Interviewer: What is the target, and where does the binder sit?

Designer: It is UPF0342 protein lwe2240 from Listeria welshimeri serovar 6b. A 94-residue minibinder lies against a mostly helical site, where hydrophobic side chains are interspersed with glutamines and acidic residues. All the structures and binding outcomes here come from computation, not measurement.

Interviewer: The target sequence is: MAVNIYDLAHDLDKGIRETPEFLSLQDAYREVNENADAKAKFERFRDVQVTIQEKQMTGQEIDDETVNVAQEVAQEVQENELIVKLMEKEQAMSTIINDLNRIIMTPLQDLYNVSND

The starting binder is: NNSSGGSSAQQRLRRKMEKLKKQLEIALAQLQELRKKAIAQGASEELLQAVEDAIEQAKEAIDEIDNGSGAAHKLQYTLLKIYVVVVLAMKALR

Structure prediction before any mutation:
Amino acid sequence: MAVNIYDLAHDLDKGIRETPEFLSLQDAYREVNENADAKAKFERFRDVQVTIQEKQMTGQEIDDETVNVAQEVAQEVQENELIVKLMEKEQAMSTIINDLNRIIMTPLQDLYNVSND
Amino acid sequence: NNSSGGSSAQQRLRRKMEKLKKQLEIALAQLQELRKKAIAQGASEELLQAVEDAIEQAKEAIDEIDNGSGAAHKLQYTLLKIYVVVVLAMKALR
């Protein structure tokens, strides 16, 4: 059989782009980036995450100033409807991608019915 | 330059998720110790509940990463909230 799996993969790419979930995610990103207040809060959220990650990876303690900022930012994100919507749409899209990956992996999983112990 | 496991974007996402999982596992271990301290010291109901909620959030986030359903920004938000709980609990229970 002359099935070209990459043609099917491109069809899947097109299908994903046409899902309500993907279109909603695109809209959510646009809404955040076009609202100056939401965009600034989302950037602060990403910045504080980077700071905490760097301190954790280098063994530094997270100081009181960083905690106060983190607490402010967490509240700002939770209260911002555009950012909350963005995170919800990201989660919905991630679930779909995970389901597709699981389906794609089944041929190998079926072939290797193997215990690693 | 990536020749394994898919596109380079997929590899970067996988590394990001692995890093988030490691951070969550560290935070979970810290929270479990703080829960023990909170119980032993008779901490307020509000503090104990916050620590227990953070434990459940960390476990759920790790499960989402393990089953591939987690979104990076939601996981980062969850981790941020967990770190706030860890530090506030450490200060209260010193």

The first round is V84S. What does that valine do?

Designer: It sits in the binder's third helix, against target Ala70 and Gln71. The swap gives a poorer predicted binder than the parent, meaning the best design so far, and is dropped. Serine keeps only Gln71, probably because it is too small and polar to cover Ala70.

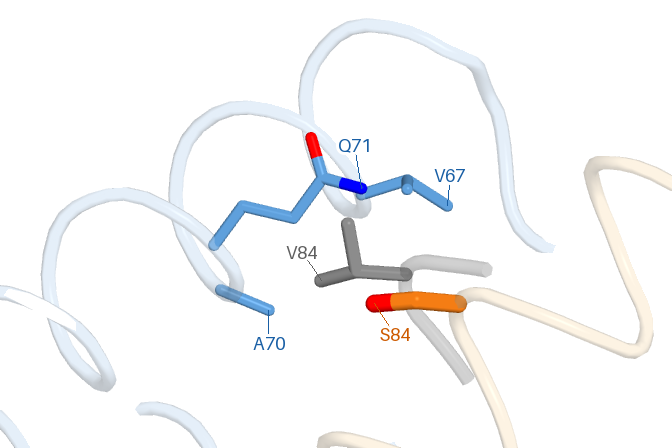
V84S near target Val67, Ala70 and Gln71, with the old side chain gray, the new one orange and target residues blue. Each close-up shows one of several predicted models, with close polar atoms joined by dashes; the text goes by what most predictions agree on, which may be fewer bonds.

Interviewer: What about S69D+A71S, in the loop before that helix?

Designer: The binder's Ser69 makes backbone hydrogen bonds to target Gln91 and Ser94, and its Ala71 rests on target Glu90. The pair is predicted to diminish binding. Neither new residue can be placed reliably, so the contacts offer no explanation.

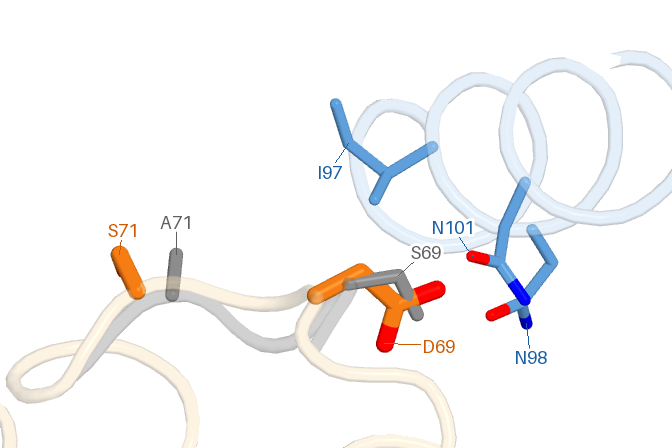
S69D+A71S, with the old binder laid onto the new pose, near target Ile97, Asn98 and Asn101.

Interviewer: And K74N, in the third helix?

Designer: Binder Lys74 only grazes target Met87, Glu90 and Gln91. Predicted binding is about unchanged, so the parent stays. Asparagine touches Met87 and hydrogen-bonds to its backbone, but losses elsewhere, including a salt bridge to target Asp64, may offset that.

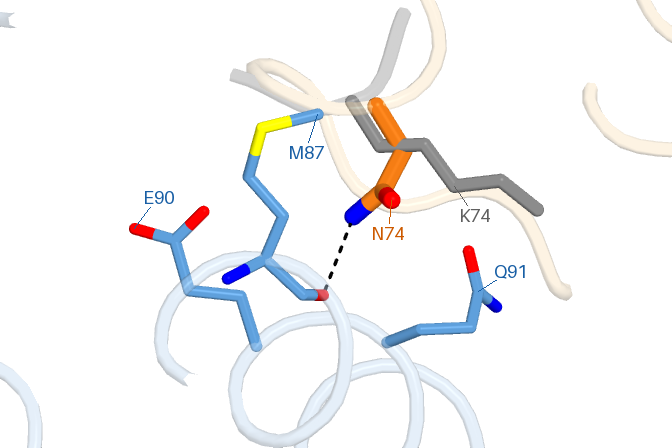
K74N beside target Met87, Glu90 and Gln91.

Interviewer: How does Y77I+L80Q fare?

Designer: Both lie in the third helix. Binder Tyr77 contacts target Phe45, Ala74, Val77 and Met87, while binder Leu80 meets target Phe45, Val48, Ala70 and Ala74. The variant is a far poorer predicted binder, with no dependable placement for either new residue. Removing a ring and bringing an amide to this hydrophobic patch plausibly spoils the fit, though the two effects can't be separated.

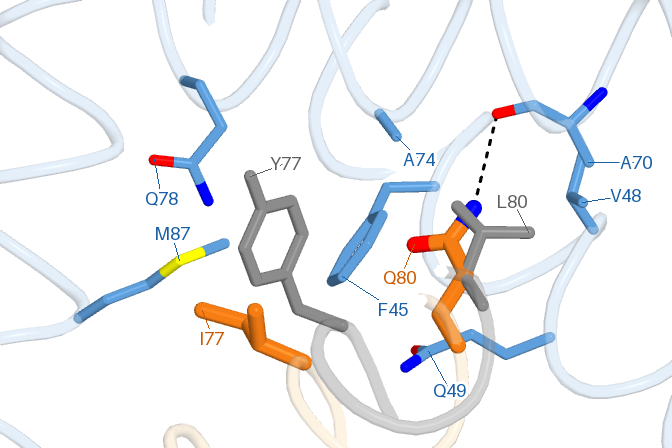
Y77I+L80Q among target Phe45, Val48, Ala70, Ala74 and Met87.

Interviewer: The next round is Q23K+Y77W+L79S. What do those positions touch?

Designer: Gln23, in the binder's first helix, hydrogen-bonds to target Gln53 and Gln56. Binder Tyr77 covers the hydrophobic patch, and binder Leu79 brushes target Gln49. Together the swaps are predicted to diminish binding. Tryptophan still reaches the patch, but lysine loses the glutamine's hydrogen bonds and serine has no lasting contact. The lost bonds may matter, but no swap is isolated.

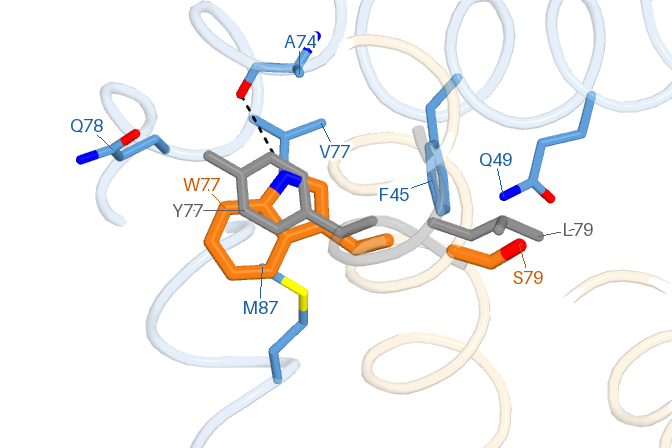
Y77W+L79S with target Phe45, Gln49, Ala74, Val77, Gln78 and Met87.

Interviewer: What happens with K91G?

Designer: Lys91, late in the binder's third helix, forms a salt bridge with target Asp64. The glycine version is a poorer predicted binder. The bridge disappears, as does binder Gln23's hydrogen bond to target Gln56. Those losses could explain it, and glycine may also loosen the helix.

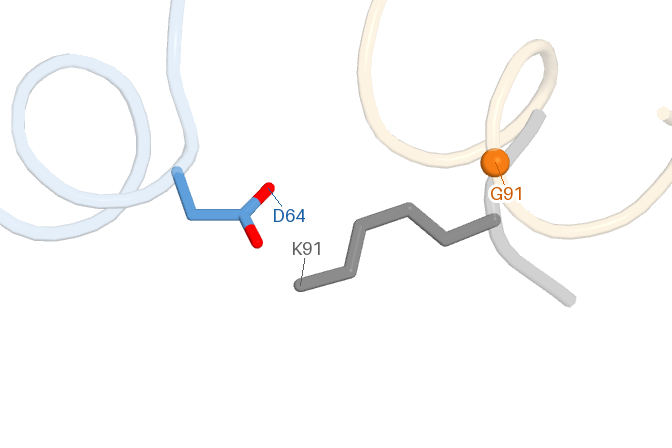
K91G and target Asp64.

Interviewer: Back at binder Lys74, what does K74A do?

Designer: It trims a lysine that only skims target Met87, Glu90 and Gln91, and predicted binding stays level. Alanine skims the same residues, suggesting that the long, charged side chain contributes little.

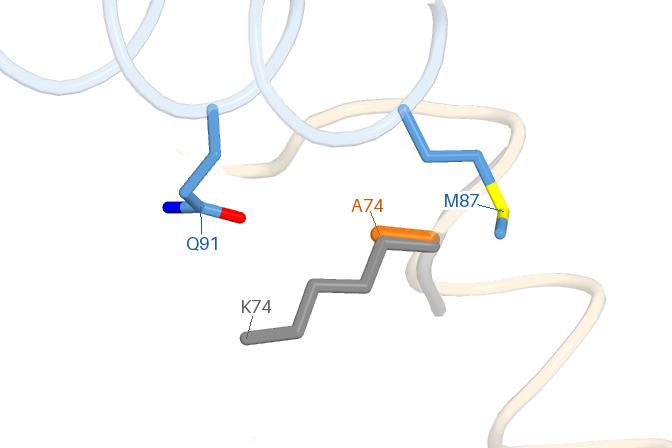
K74A beside target Met87 and Gln91.

Interviewer: And S7T+G70V+L80I?

Designer: In the binder, first-helix Ser7 has no stable contact, loop residue Gly70 makes a backbone hydrogen bond to target Ser94, and Leu80 sits on the hydrophobic patch. The result is a comparable predicted binder and isn't kept. Threonine stays uninvolved, while valine retains the backbone bond and adds target Gln91. Isoleucine meets target Phe45, Gln49 and Ala70, so it may be an adequate substitute for leucine.

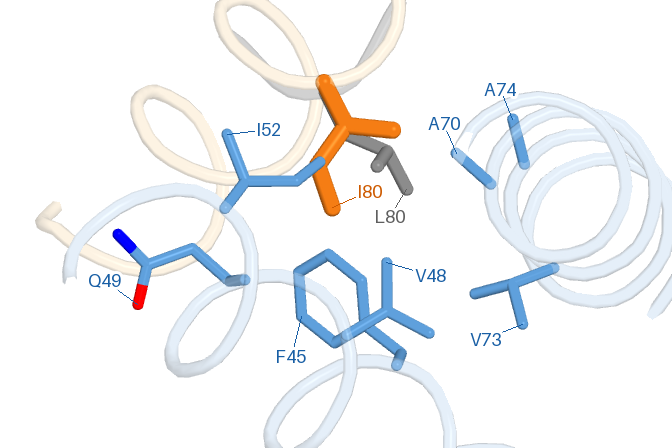
L80I amid target Phe45, Val48, Gln49, Ala70 and Ala74.

Interviewer: What comes of M17K+Y77F?

Designer: Met17, in the binder's first helix, has no regular partner on the target, whereas binder Tyr77 lies against target Phe45, Ala74, Val77 and Met87. Predicted binding hardly moves. Lysine just reaches target Ser94, and phenylalanine keeps most of the ring's contacts, trading target Met87 for Gln78. The ring seems to matter more than its hydroxyl.

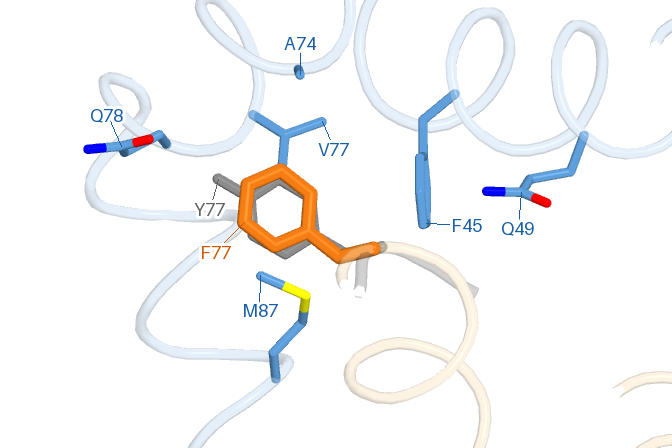
Y77F with target Phe45, Ala74, Val77, Gln78 and Met87.

Interviewer: How about N67Y+A71N?

Designer: Asn67, in the binder's second helix, lightly touches target Asn98, and binder Ala71 leans on target Glu90. This pair makes a poorer predicted binder. Tyrosine gains contacts with target Asn101, Arg102 and Gln109, but the new asparagine scarcely meets Glu90, and binder His73 loses its packing there. The added contacts may come at the expense of the original fit.

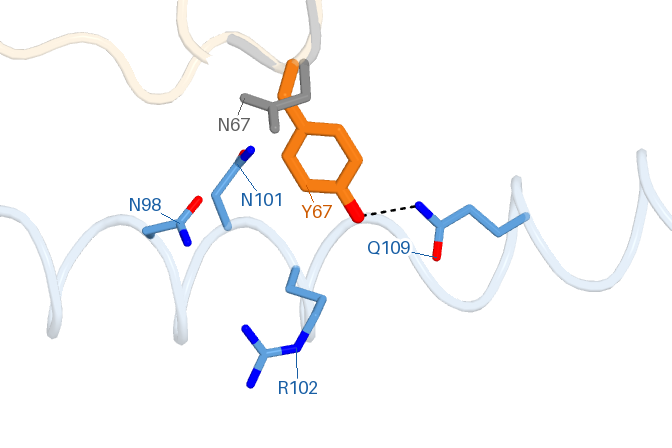
N67Y, with the old binder laid onto the new pose, near target Asn98, Asn101, Arg102 and Gln109.

Interviewer: What does V84I do?

Designer: The parent is still the starting design, with its Val84 against target Ala70 and Gln71. Isoleucine is predicted to boost binding, and this variant becomes the parent. It touches the same residues, so its extra carbon probably fills the space more snugly. That also fits the setback with the smaller, polar serine.

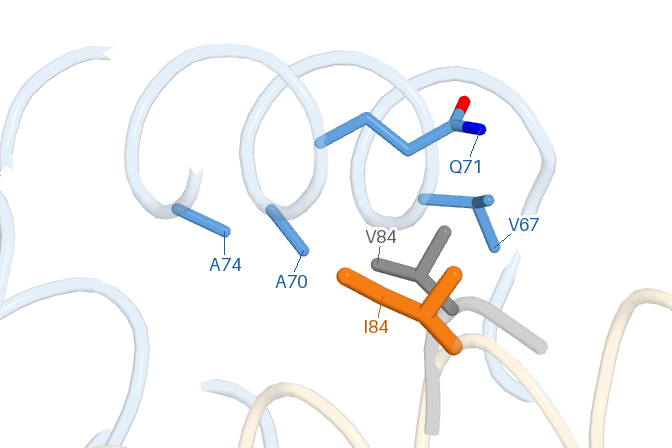
V84I near target Val67, Ala70, Gln71 and Ala74.

Interviewer: On that parent, what about D66A+L80I+L88K?

Designer: Binder Asp66, in the second helix, makes no persistent contact. In the third, Leu80 covers target Phe45, Val48, Ala70 and Ala74, and binder Leu88 grazes target Gln71. Predicted binding is much the same, so none is kept. Alanine remains uninvolved, lysine rests on Gln71, and isoleucine exchanges the target alanines for Gln49 and Ile52. Again, a similar hydrophobic side chain appears tolerable at binder position 80.

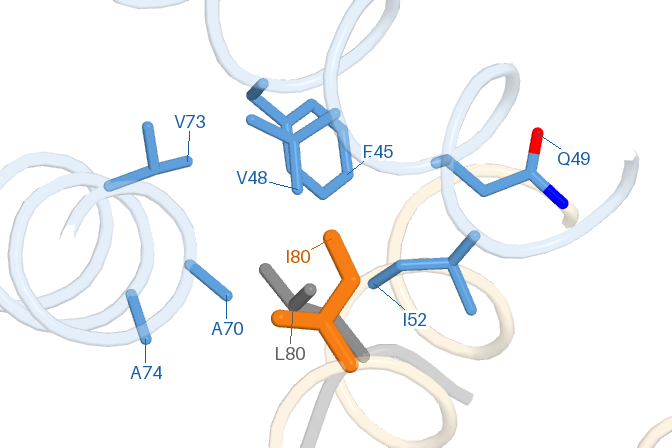
L80I amid target Phe45, Val48, Gln49, Ile52, Ala70 and Ala74.

Interviewer: And the round with A72L+L79A+L88N?

Designer: These are marginal contacts on the binder's third helix: Ala72 with target Glu90, Leu79 with target Gln49, and Leu88 with target Gln71. The combination is a far better predicted binder, and all three carry forward. Leu72 makes a backbone hydrogen bond to Glu90, while the other two remain peripheral. Elsewhere, binder Lys19 and Ile26 gain contact with target Met57, and binder His73 hydrogen-bonds to target Tyr29, although some packing against target Phe45 and Val48 goes. The binder may settle differently, but no single swap can take the credit.

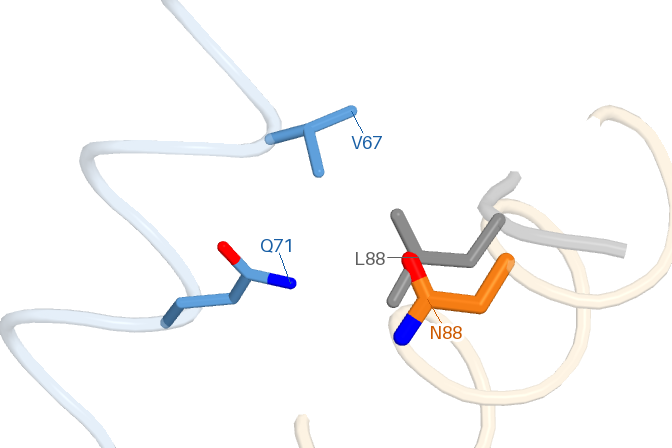
L88N near target Val67 and Gln71.

Interviewer: What does K74F change?

Designer: In this parent, Lys74 has a backbone hydrogen bond to target Glu90. The swap is essentially neutral for predicted binding. Phenylalanine preserves the bond and adds contact with target Gln91. As with asparagine and alanine, side-chain identity seems unimportant here.

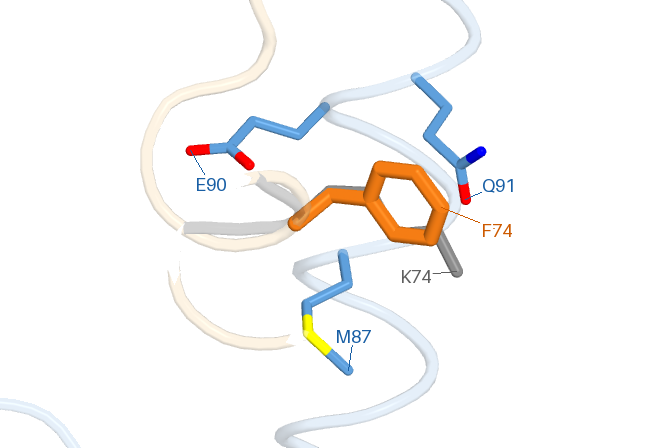
K74F beside target Met87, Glu90 and Gln91.

Interviewer: How does A27L+V87G turn out?

Designer: Ala27, in the binder's first helix, hardly reaches target Gln56, while Val87, in its third, contacts target Ile62 and Val67. The pair is predicted to boost binding slightly and joins the parent. Leucine lies against Gln56, and glycine gives up most of the valine's contact. Binder Tyr83 now reaches Val67, and binder Val86 and Met90 reach Ile62, but binder Lys91 loses its salt bridge. Neighbors may be compensating for the missing valine, so glycine isn't necessarily helpful by itself.

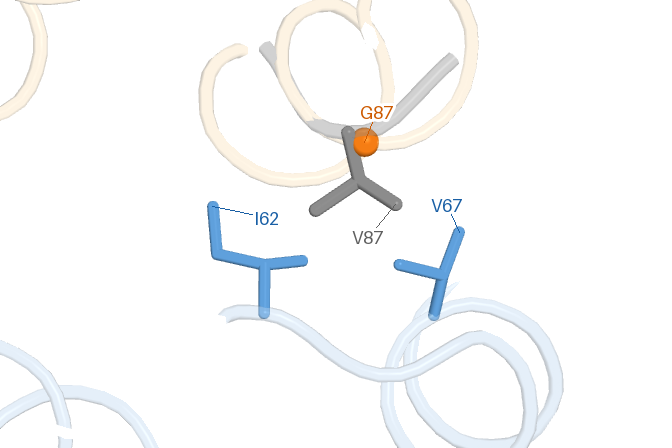
V87G with target Ile62 and Val67.

Interviewer: And Q76I+V86Y?

Designer: On the binder's third helix, Gln76 touches target Gln49 and Val86 touches target Ile62. This is a similar predicted binder, so the parent stands. Both new residues keep those partners, and isoleucine adds target Phae45. Losses elsewhere, including binder Met90's contact with Ile62, may cancel the gain.

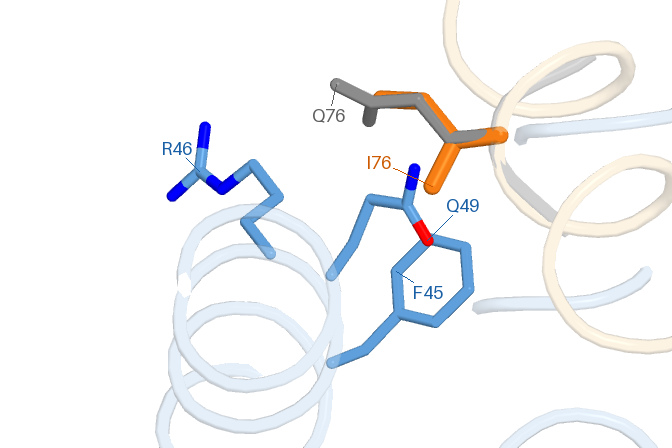
Q76I near target Phe45, Arg46 and Gln49.

Interviewer: Which design is best overall?

Designer: The one carrying A27L+A72L+L79A+V84I+V87G+L88N. It is a far better predicted binder than the start, with a confidently modelled interface.

Its sequence is: NNSSGGSSAQQRLRRKMEKLKKQLEILLAQLQELRKKAIAQGASEELLQAVEDAIEQAKEAIDEIDNGSGALHKLQYTALKIYIVVGNAMKALR

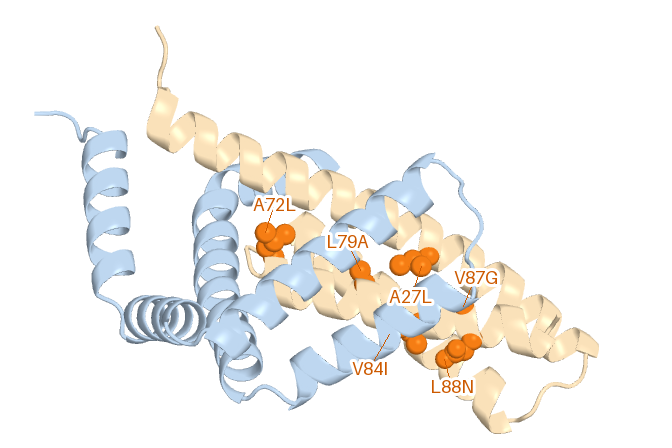
The whole final complex, with the target pale blue, the binder pale orange and side chains that differ from the start as orange spheres.

Interviewer: So what does this target want from a binder?

Designer: The predictions favor a helix presenting a hydrophobic face to the patch around target Phe45, Ala70 and Ala74. On the binder, that means an aromatic ring at 77, leucine or isoleucine at 80, and isoleucine at 84, the only improvement traced to a single swap. Binder Tyr83, Val86 and Met90 extend that face toward target Ile62.

Polar partners surround this core. In the best design, binder Gln23 hydrogen-bonds to target Gln49, Gln53 and Gln56, binder His73 bonds to target Tyr29 and Glu90, and binder Arg94 supplies the salt bridge to target Asp64. The first helix also covers target Met57 and sets its Leu27 against Gln56. Binder Leu72, Ala79 and Asn88 are favored as a set, while position 74 accepts varied side chains.

The predictions argue against serine at binder position 84 and glycine at 91. With less certainty, because the swaps come in groups, they also discourage stripping the ring from 77 while making 80 polar, giving up Gln23's hydrogen bonds, and putting polar residues in place of the loop's Ala71.